Designing a nanobody against a plasmid stabilization protein

The target is a plasmid stabilization protein from Gammaproteobacteria. Its site combines helices and strands, with hydrophobic side chains among charged ones.

Target sequence: MQIRYEKKLLKDIKKLNNDKLKQKLKTIFELFETQNTMETIQNIKKLKSHENYYRLKISDYRLGFHYQNNIITIIRILHRKDIYKKFP

Starting nanobody: QVQLQESGGGLVQAGGSLRLSCAASGSIDDIIGMGWYRQAPGKEREFVATINFLGRTKYADSVKGRFTISRDNAKNTVYLQMNSLKPEDTAVYYCAVGLARRRTPGSDVYYWGQGTQVTVSS

Numbering is sequential along each chain, with no antibody scheme. Residues belong to the nanobody unless assigned to the target. All structures and binding changes here are computed, and none has been checked by experiment. Each variant is made from, and compared with, the template: the best design so far.

In CDR2, Arg56 touches target Glu30 and forms a salt bridge with target Glu33. What does Arg56Ser do?

Prediction: It is expected to help, and Ser56 enters the template. Serine gives up the salt bridge but hydrogen-bonds to target Glu30, suggesting that a short donor suits this spot.

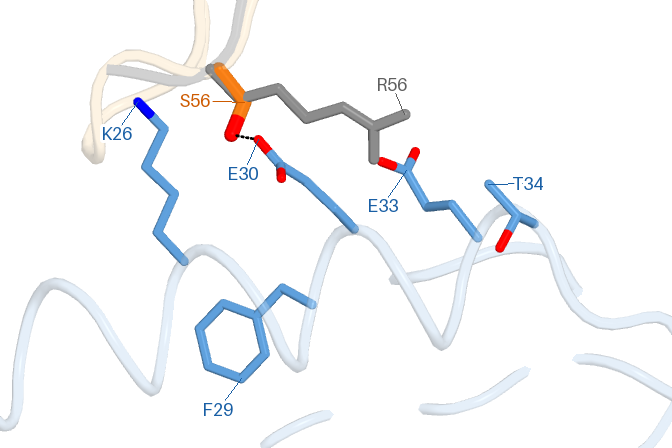
Arg56Ser near target Glu30 and Glu33, with the old side chain gray, the new one orange and target residues blue. Here and below, any dashes link polar atoms that lie close in one sampled model; only those that persist from model to model count as bonds in the text.

Leu54 rests against target Leu25, Lys26 and Phe29, while CDR3's Thr104 hydrogen-bonds to target Glu6 and touches target His66 and Thr73. How does Leu54Ile/Thr104Tyr fare?

Prediction: The pair is expected to hurt. Ile54 keeps leucine's partners and adds target Lys22, while Tyr104 retains only target Thr73. Either mutation could be responsible.

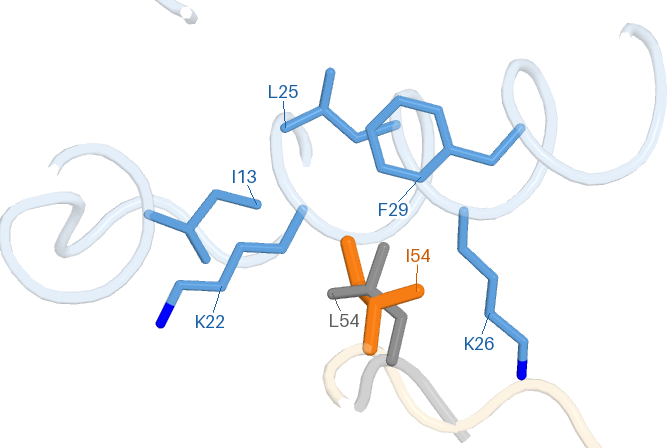
Leu54Ile beside target Lys22, Leu25, Lys26 and Phe29.

Ser56 hydrogen-bonds to target Glu30. What follows from Ser56Asp?

Prediction: This is expected to hurt badly. The hydrogen bond gives way to neighboring negative charges, which probably repel.

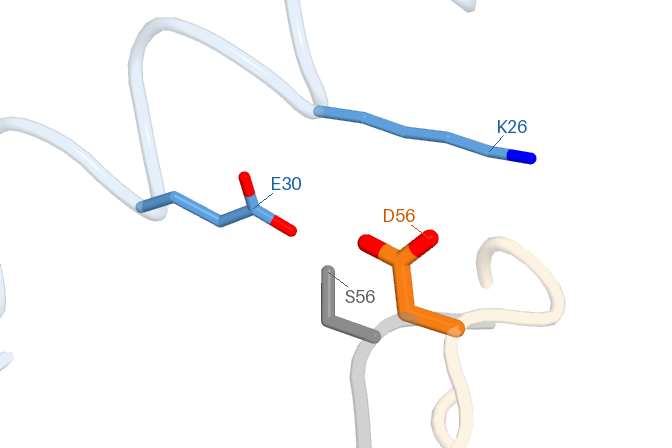
Ser56Asp near target Lys26 and Glu30.

Ile28 in CDR1 has no lasting target contact, and Arg102 in CDR3 lies near the similarly charged target Lys7. What about Ile28Thr/Arg102Asp?

Prediction: Little change is expected, so the template stays. Thr28 remains off the interface and Asp102 only grazes target Lys7. New Arg103 contacts with target Glu6 and Tyr53 may offset those Thr104 loses.

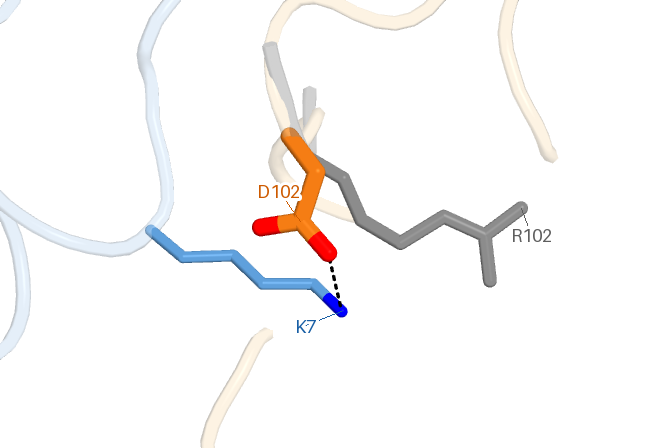
Arg102Asp beside target Lys7.

Arg103 only brushes target Glu6. What is the effect of Arg103Asn?

Prediction: Binding is expected to stay about the same. Asparagine's contact is just as faint, so there was probably little to lose.

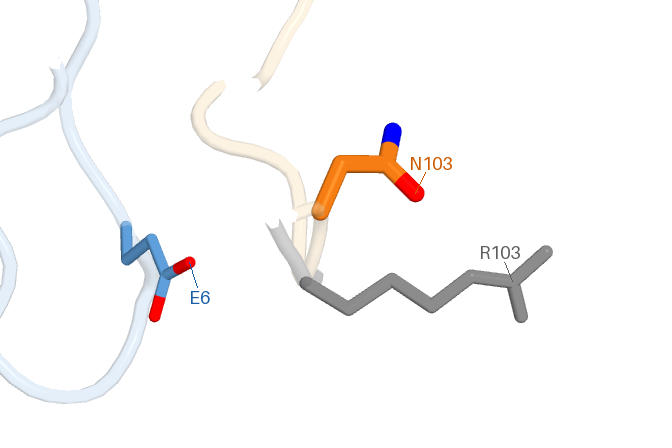
Arg103Asn beside target Glu6.

Phe53 lies against target Tyr5, Leu10 and Ile13. Arg101 touches the positive target Arg4 and makes backbone hydrogen bonds with target Tyr5 and Lys7. How does Phe53Val/Arg101Trp compare?

Prediction: It is expected to hurt greatly. Val53 reaches only target Leu10, and Trp101 gains target Thr73 but loses the backbone bond to target Lys7. Reduced hydrophobic coverage is a plausible cause, though neither mutation is isolated.

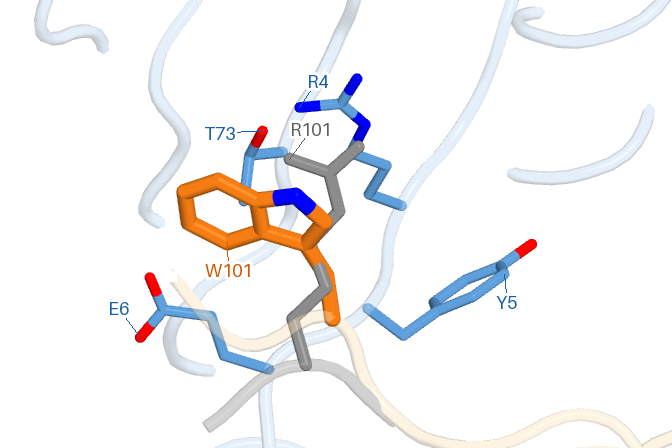
Arg101Trp among target Arg4, Tyr5, Glu6 and Thr73.

Arg102 still sits near target Lys7. What does Arg102Asp do alone?

Prediction: No real difference is expected. Aspartate touches the lysine without forming a salt bridge, and Thr104 loses its bonds to target Glu6. Removing the like charge is apparently not enough.

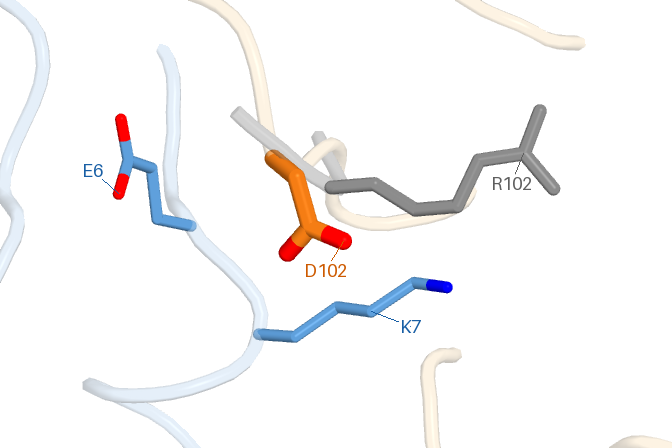
Arg102Asp near target Glu6 and Lys7.

Ser107 in CDR3 makes no consistent target contact. What happens with Ser107Pro?

Prediction: The mutation is expected to be about neutral. Proline also stays clear of the target, and the loop seems to tolerate its rigidity.

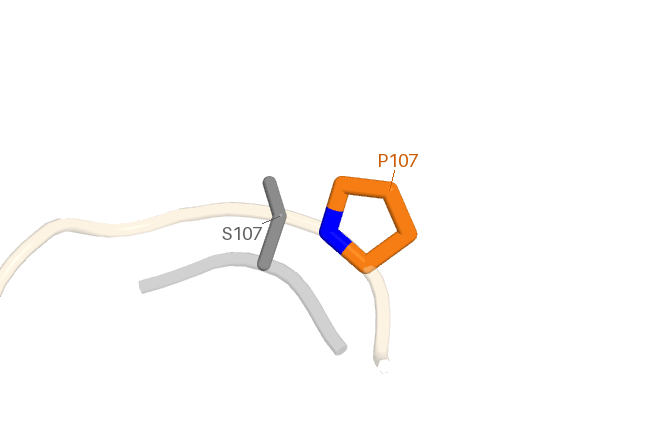
Ser107Pro, with no target residue close enough to draw.

Asp29 in CDR1 forms a salt bridge with target Lys14, and Ser56 bonds to target Glu30. How does Asp29Gly/Ser56Gln fare?

Prediction: Together they are expected to hurt severely. Gly29 merely skims target Leu10, while Gln56 turns to the backbone of target Lys26. Both original polar interactions vanish, and either loss may matter.

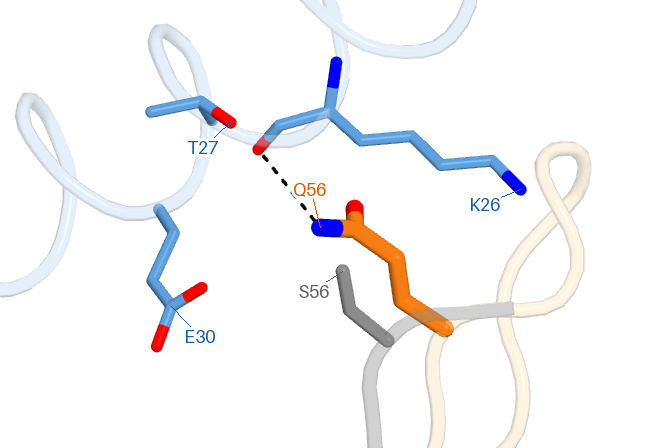
Ser56Gln near target Lys26, Thr27 and Glu30.

Thr104 bonds to target Glu6 and touches target His66 and Thr73. What comes of Thr104Ser?

Prediction: It is expected to make little difference. Yet Ser104 keeps no stable contact, and Asp108 loses its salt bridge to target Arg4, so these interactions appear dispensable.

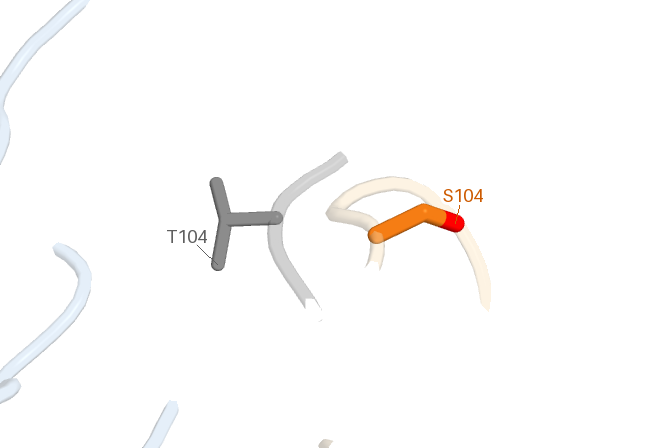
Thr104Ser, with the old binder laid onto the new pose and no target residue close enough to draw.

Asp29 pairs with target Lys14. What does Asp29Ile do?

Prediction: This is expected to hurt. Isoleucine hardly reaches target Leu10 or Lys14, apparently giving up a charge pair for little hydrophobic contact.

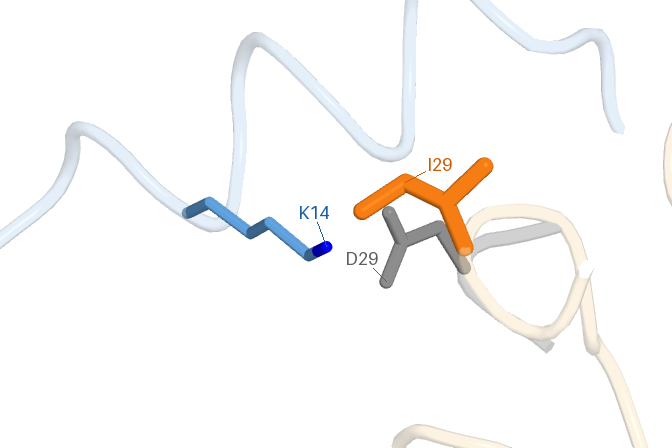
Asp29Ile beside target Lys14.

Phe53 covers target Tyr5, Leu10 and Ile13, and Leu54 covers target Leu25, Lys26 and Phe29. What about Phe53Tyr/Leu54Phe?

Prediction: The pair is expected to hurt heavily. No reliable binding arrangement emerges, so contacts cannot explain the result, although crowding by larger side chains is possible.

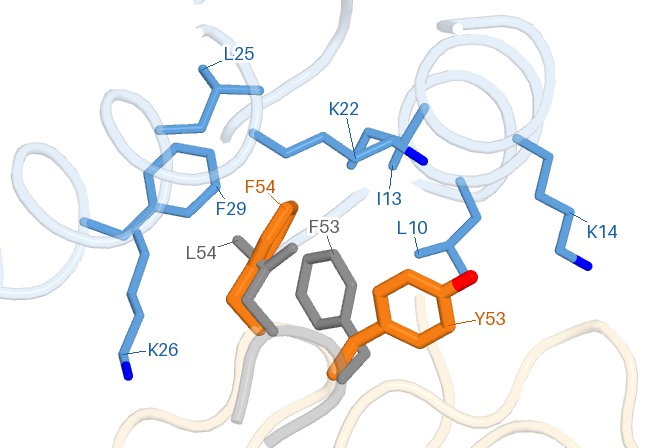
Phe53Tyr/Leu54Phe with target Leu10, Ile13, Leu25 and Phe29.

With Asp29 bridging to target Lys14 and Leu54 against target Leu25, Lys26 and Phe29, how does Asp29Ser/Leu54Tyr compare?

Prediction: It is expected to hurt a great deal. Ser29 cannot keep the salt bridge, and Tyr54 leaves target Leu25 while hydrogen-bonding to target Glu33. Both mutations may contribute.

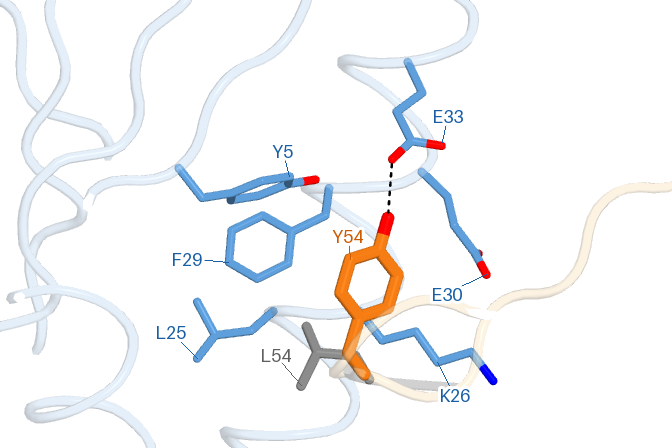
Leu54Tyr near target Leu25, Phe29 and Glu33.

Ile32 in CDR1 nestles against target Tyr5 and Leu10. What is the effect of Ile32Val?

Prediction: Valine is expected to help and joins the template. It touches the same residues, so the contacts do not explain the gain. The smaller side chain may simply fit more easily.

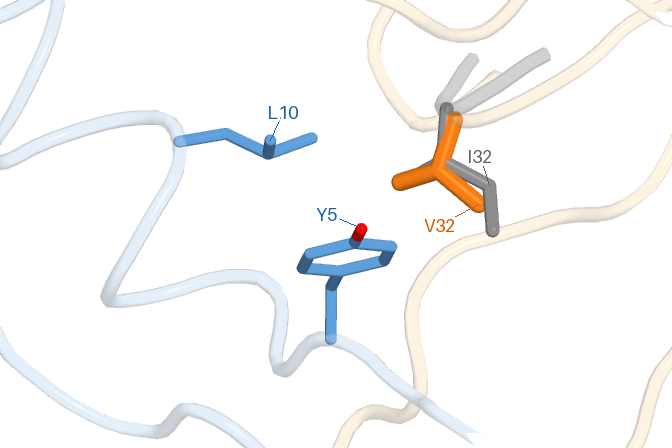
Ile32Val against target Tyr5 and Leu10.

Ser56 now touches target Lys26 as well as bonding to target Glu30. What follows from Ser56Pro?

Prediction: This is expected to hurt sharply. Proline touches both residues but cannot donate a hydrogen bond, and Lys58 loses its salt bridge to target Glu33. These losses probably account for the drop.

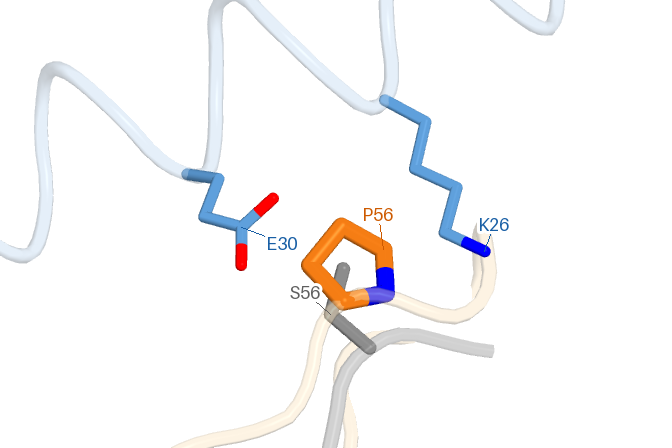
Ser56Pro near target Lys26 and Glu30.

Phe53 meets target Tyr5, Leu10 and Ile13, while Arg101 touches target Arg4 and bonds to the backbone of target Tyr5 and Lys7. How does Phe53Tyr/Arg101Trp fare?

Prediction: The combination is expected to hurt greatly, and its placement on the target is too uncertain to read contacts. Tyr53 appeared in the earlier uncertain complex too, making its hydroxyl a suspect, but it is never tried alone.

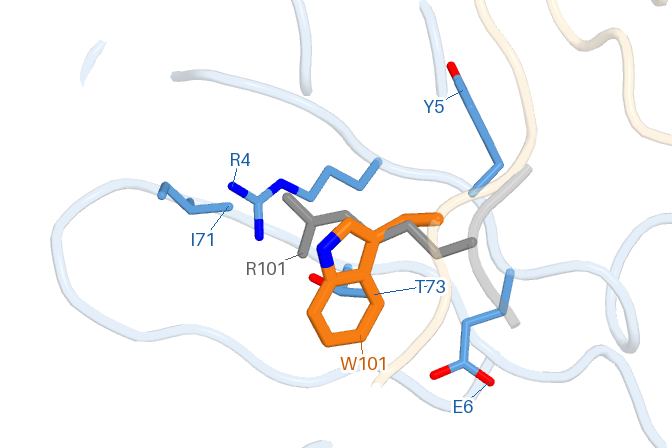
Arg101Trp with target Arg4, Tyr5, Glu6 and Thr73.

Leu54 lies against target Leu25, Lys26 and Phe29. What does Leu54Tyr do alone?

Prediction: It is expected to hurt badly. Tyrosine reaches target Tyr5 and bonds to target Glu33 but again loses target Leu25. Leucine's shape seems to suit this patch better than a long, polar-tipped ring.

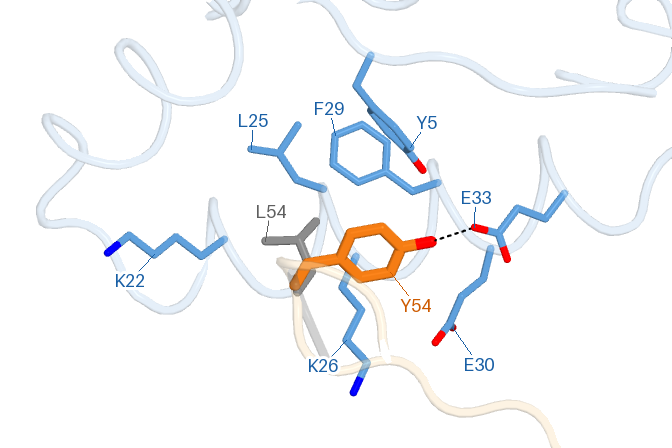
Leu54Tyr among target Tyr5, Leu25, Phe29 and Glu33.

Gly98 in CDR3 has no persistent target contact, and Arg102 lies near target Lys7. What comes of Gly98Glu/Arg102Asp?

Prediction: The pair is expected to help, and both enter the template. Asp102 now forms a salt bridge with target Lys7, as does Arg103 with target Glu6, while Thr104 loses contacts. Glu98 stays off the target. Since Arg102Asp alone changed little on the earlier template, Glu98 may act by repositioning the loop, though it is not tested separately.

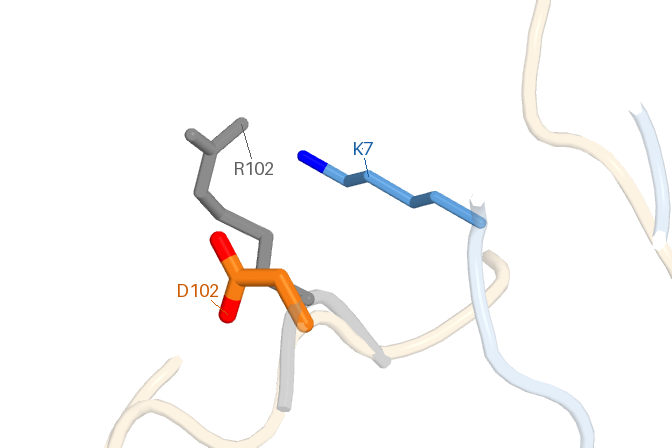
Arg102Asp beside target Lys7.

The best design overall carries Ile32Val/Arg56Ser/Gly98Glu/Arg102Asp. It is predicted to bind far better than the starting nanobody, with a confidently modelled interface.

Final nanobody: QVQLQESGGGLVQAGGSLRLSCAASGSIDDIVGMGWYRQAPGKEREFVATINFLGSTKYADSVKGRFTISRDNAKNTVYLQMNSLKPEDTAVYYCAVELARDRTPGSDVYYWGQGTQVTVSS

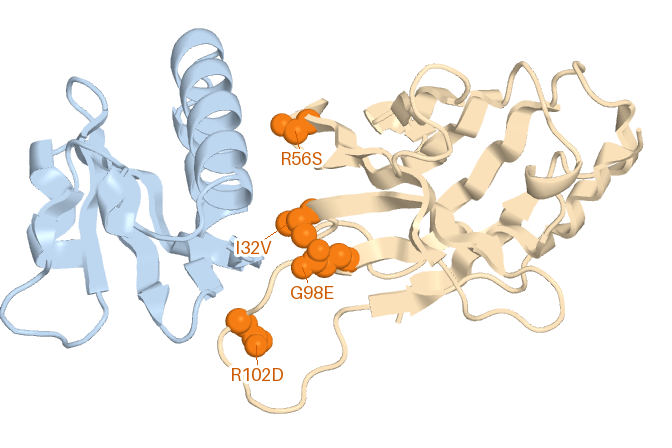
The final complex, with the target pale blue, the nanobody pale orange and side chains that differ from the start as orange spheres.

The predictions favor a closely fitted hydrophobic center: Val32 against target Tyr5 and Leu10, Phe53 against those residues and target Ile13, and Leu54 against target Leu25, Lys26 and Phe29. Around it, they favor a small hydrogen-bond donor at position 56 for target Glu30, and complementary charges: Lys58 for target Glu33, Asp30 and Asp102 for target Lys7, and Arg103 for target Glu6. Asp102 is favored in company with Glu98, and Arg101 supplies backbone bonds to target Tyr5 and Lys7.

They argue against tyrosine at position 54 and aspartate or proline at 56. Asp29 appears worth keeping, although its salt bridge is not among the final design's main contacts. Replacing Phe53 or Arg101 also looks risky, though only paired mutations test this. Positions 104 and 107 seem more forgiving, accepting serine and proline respectively.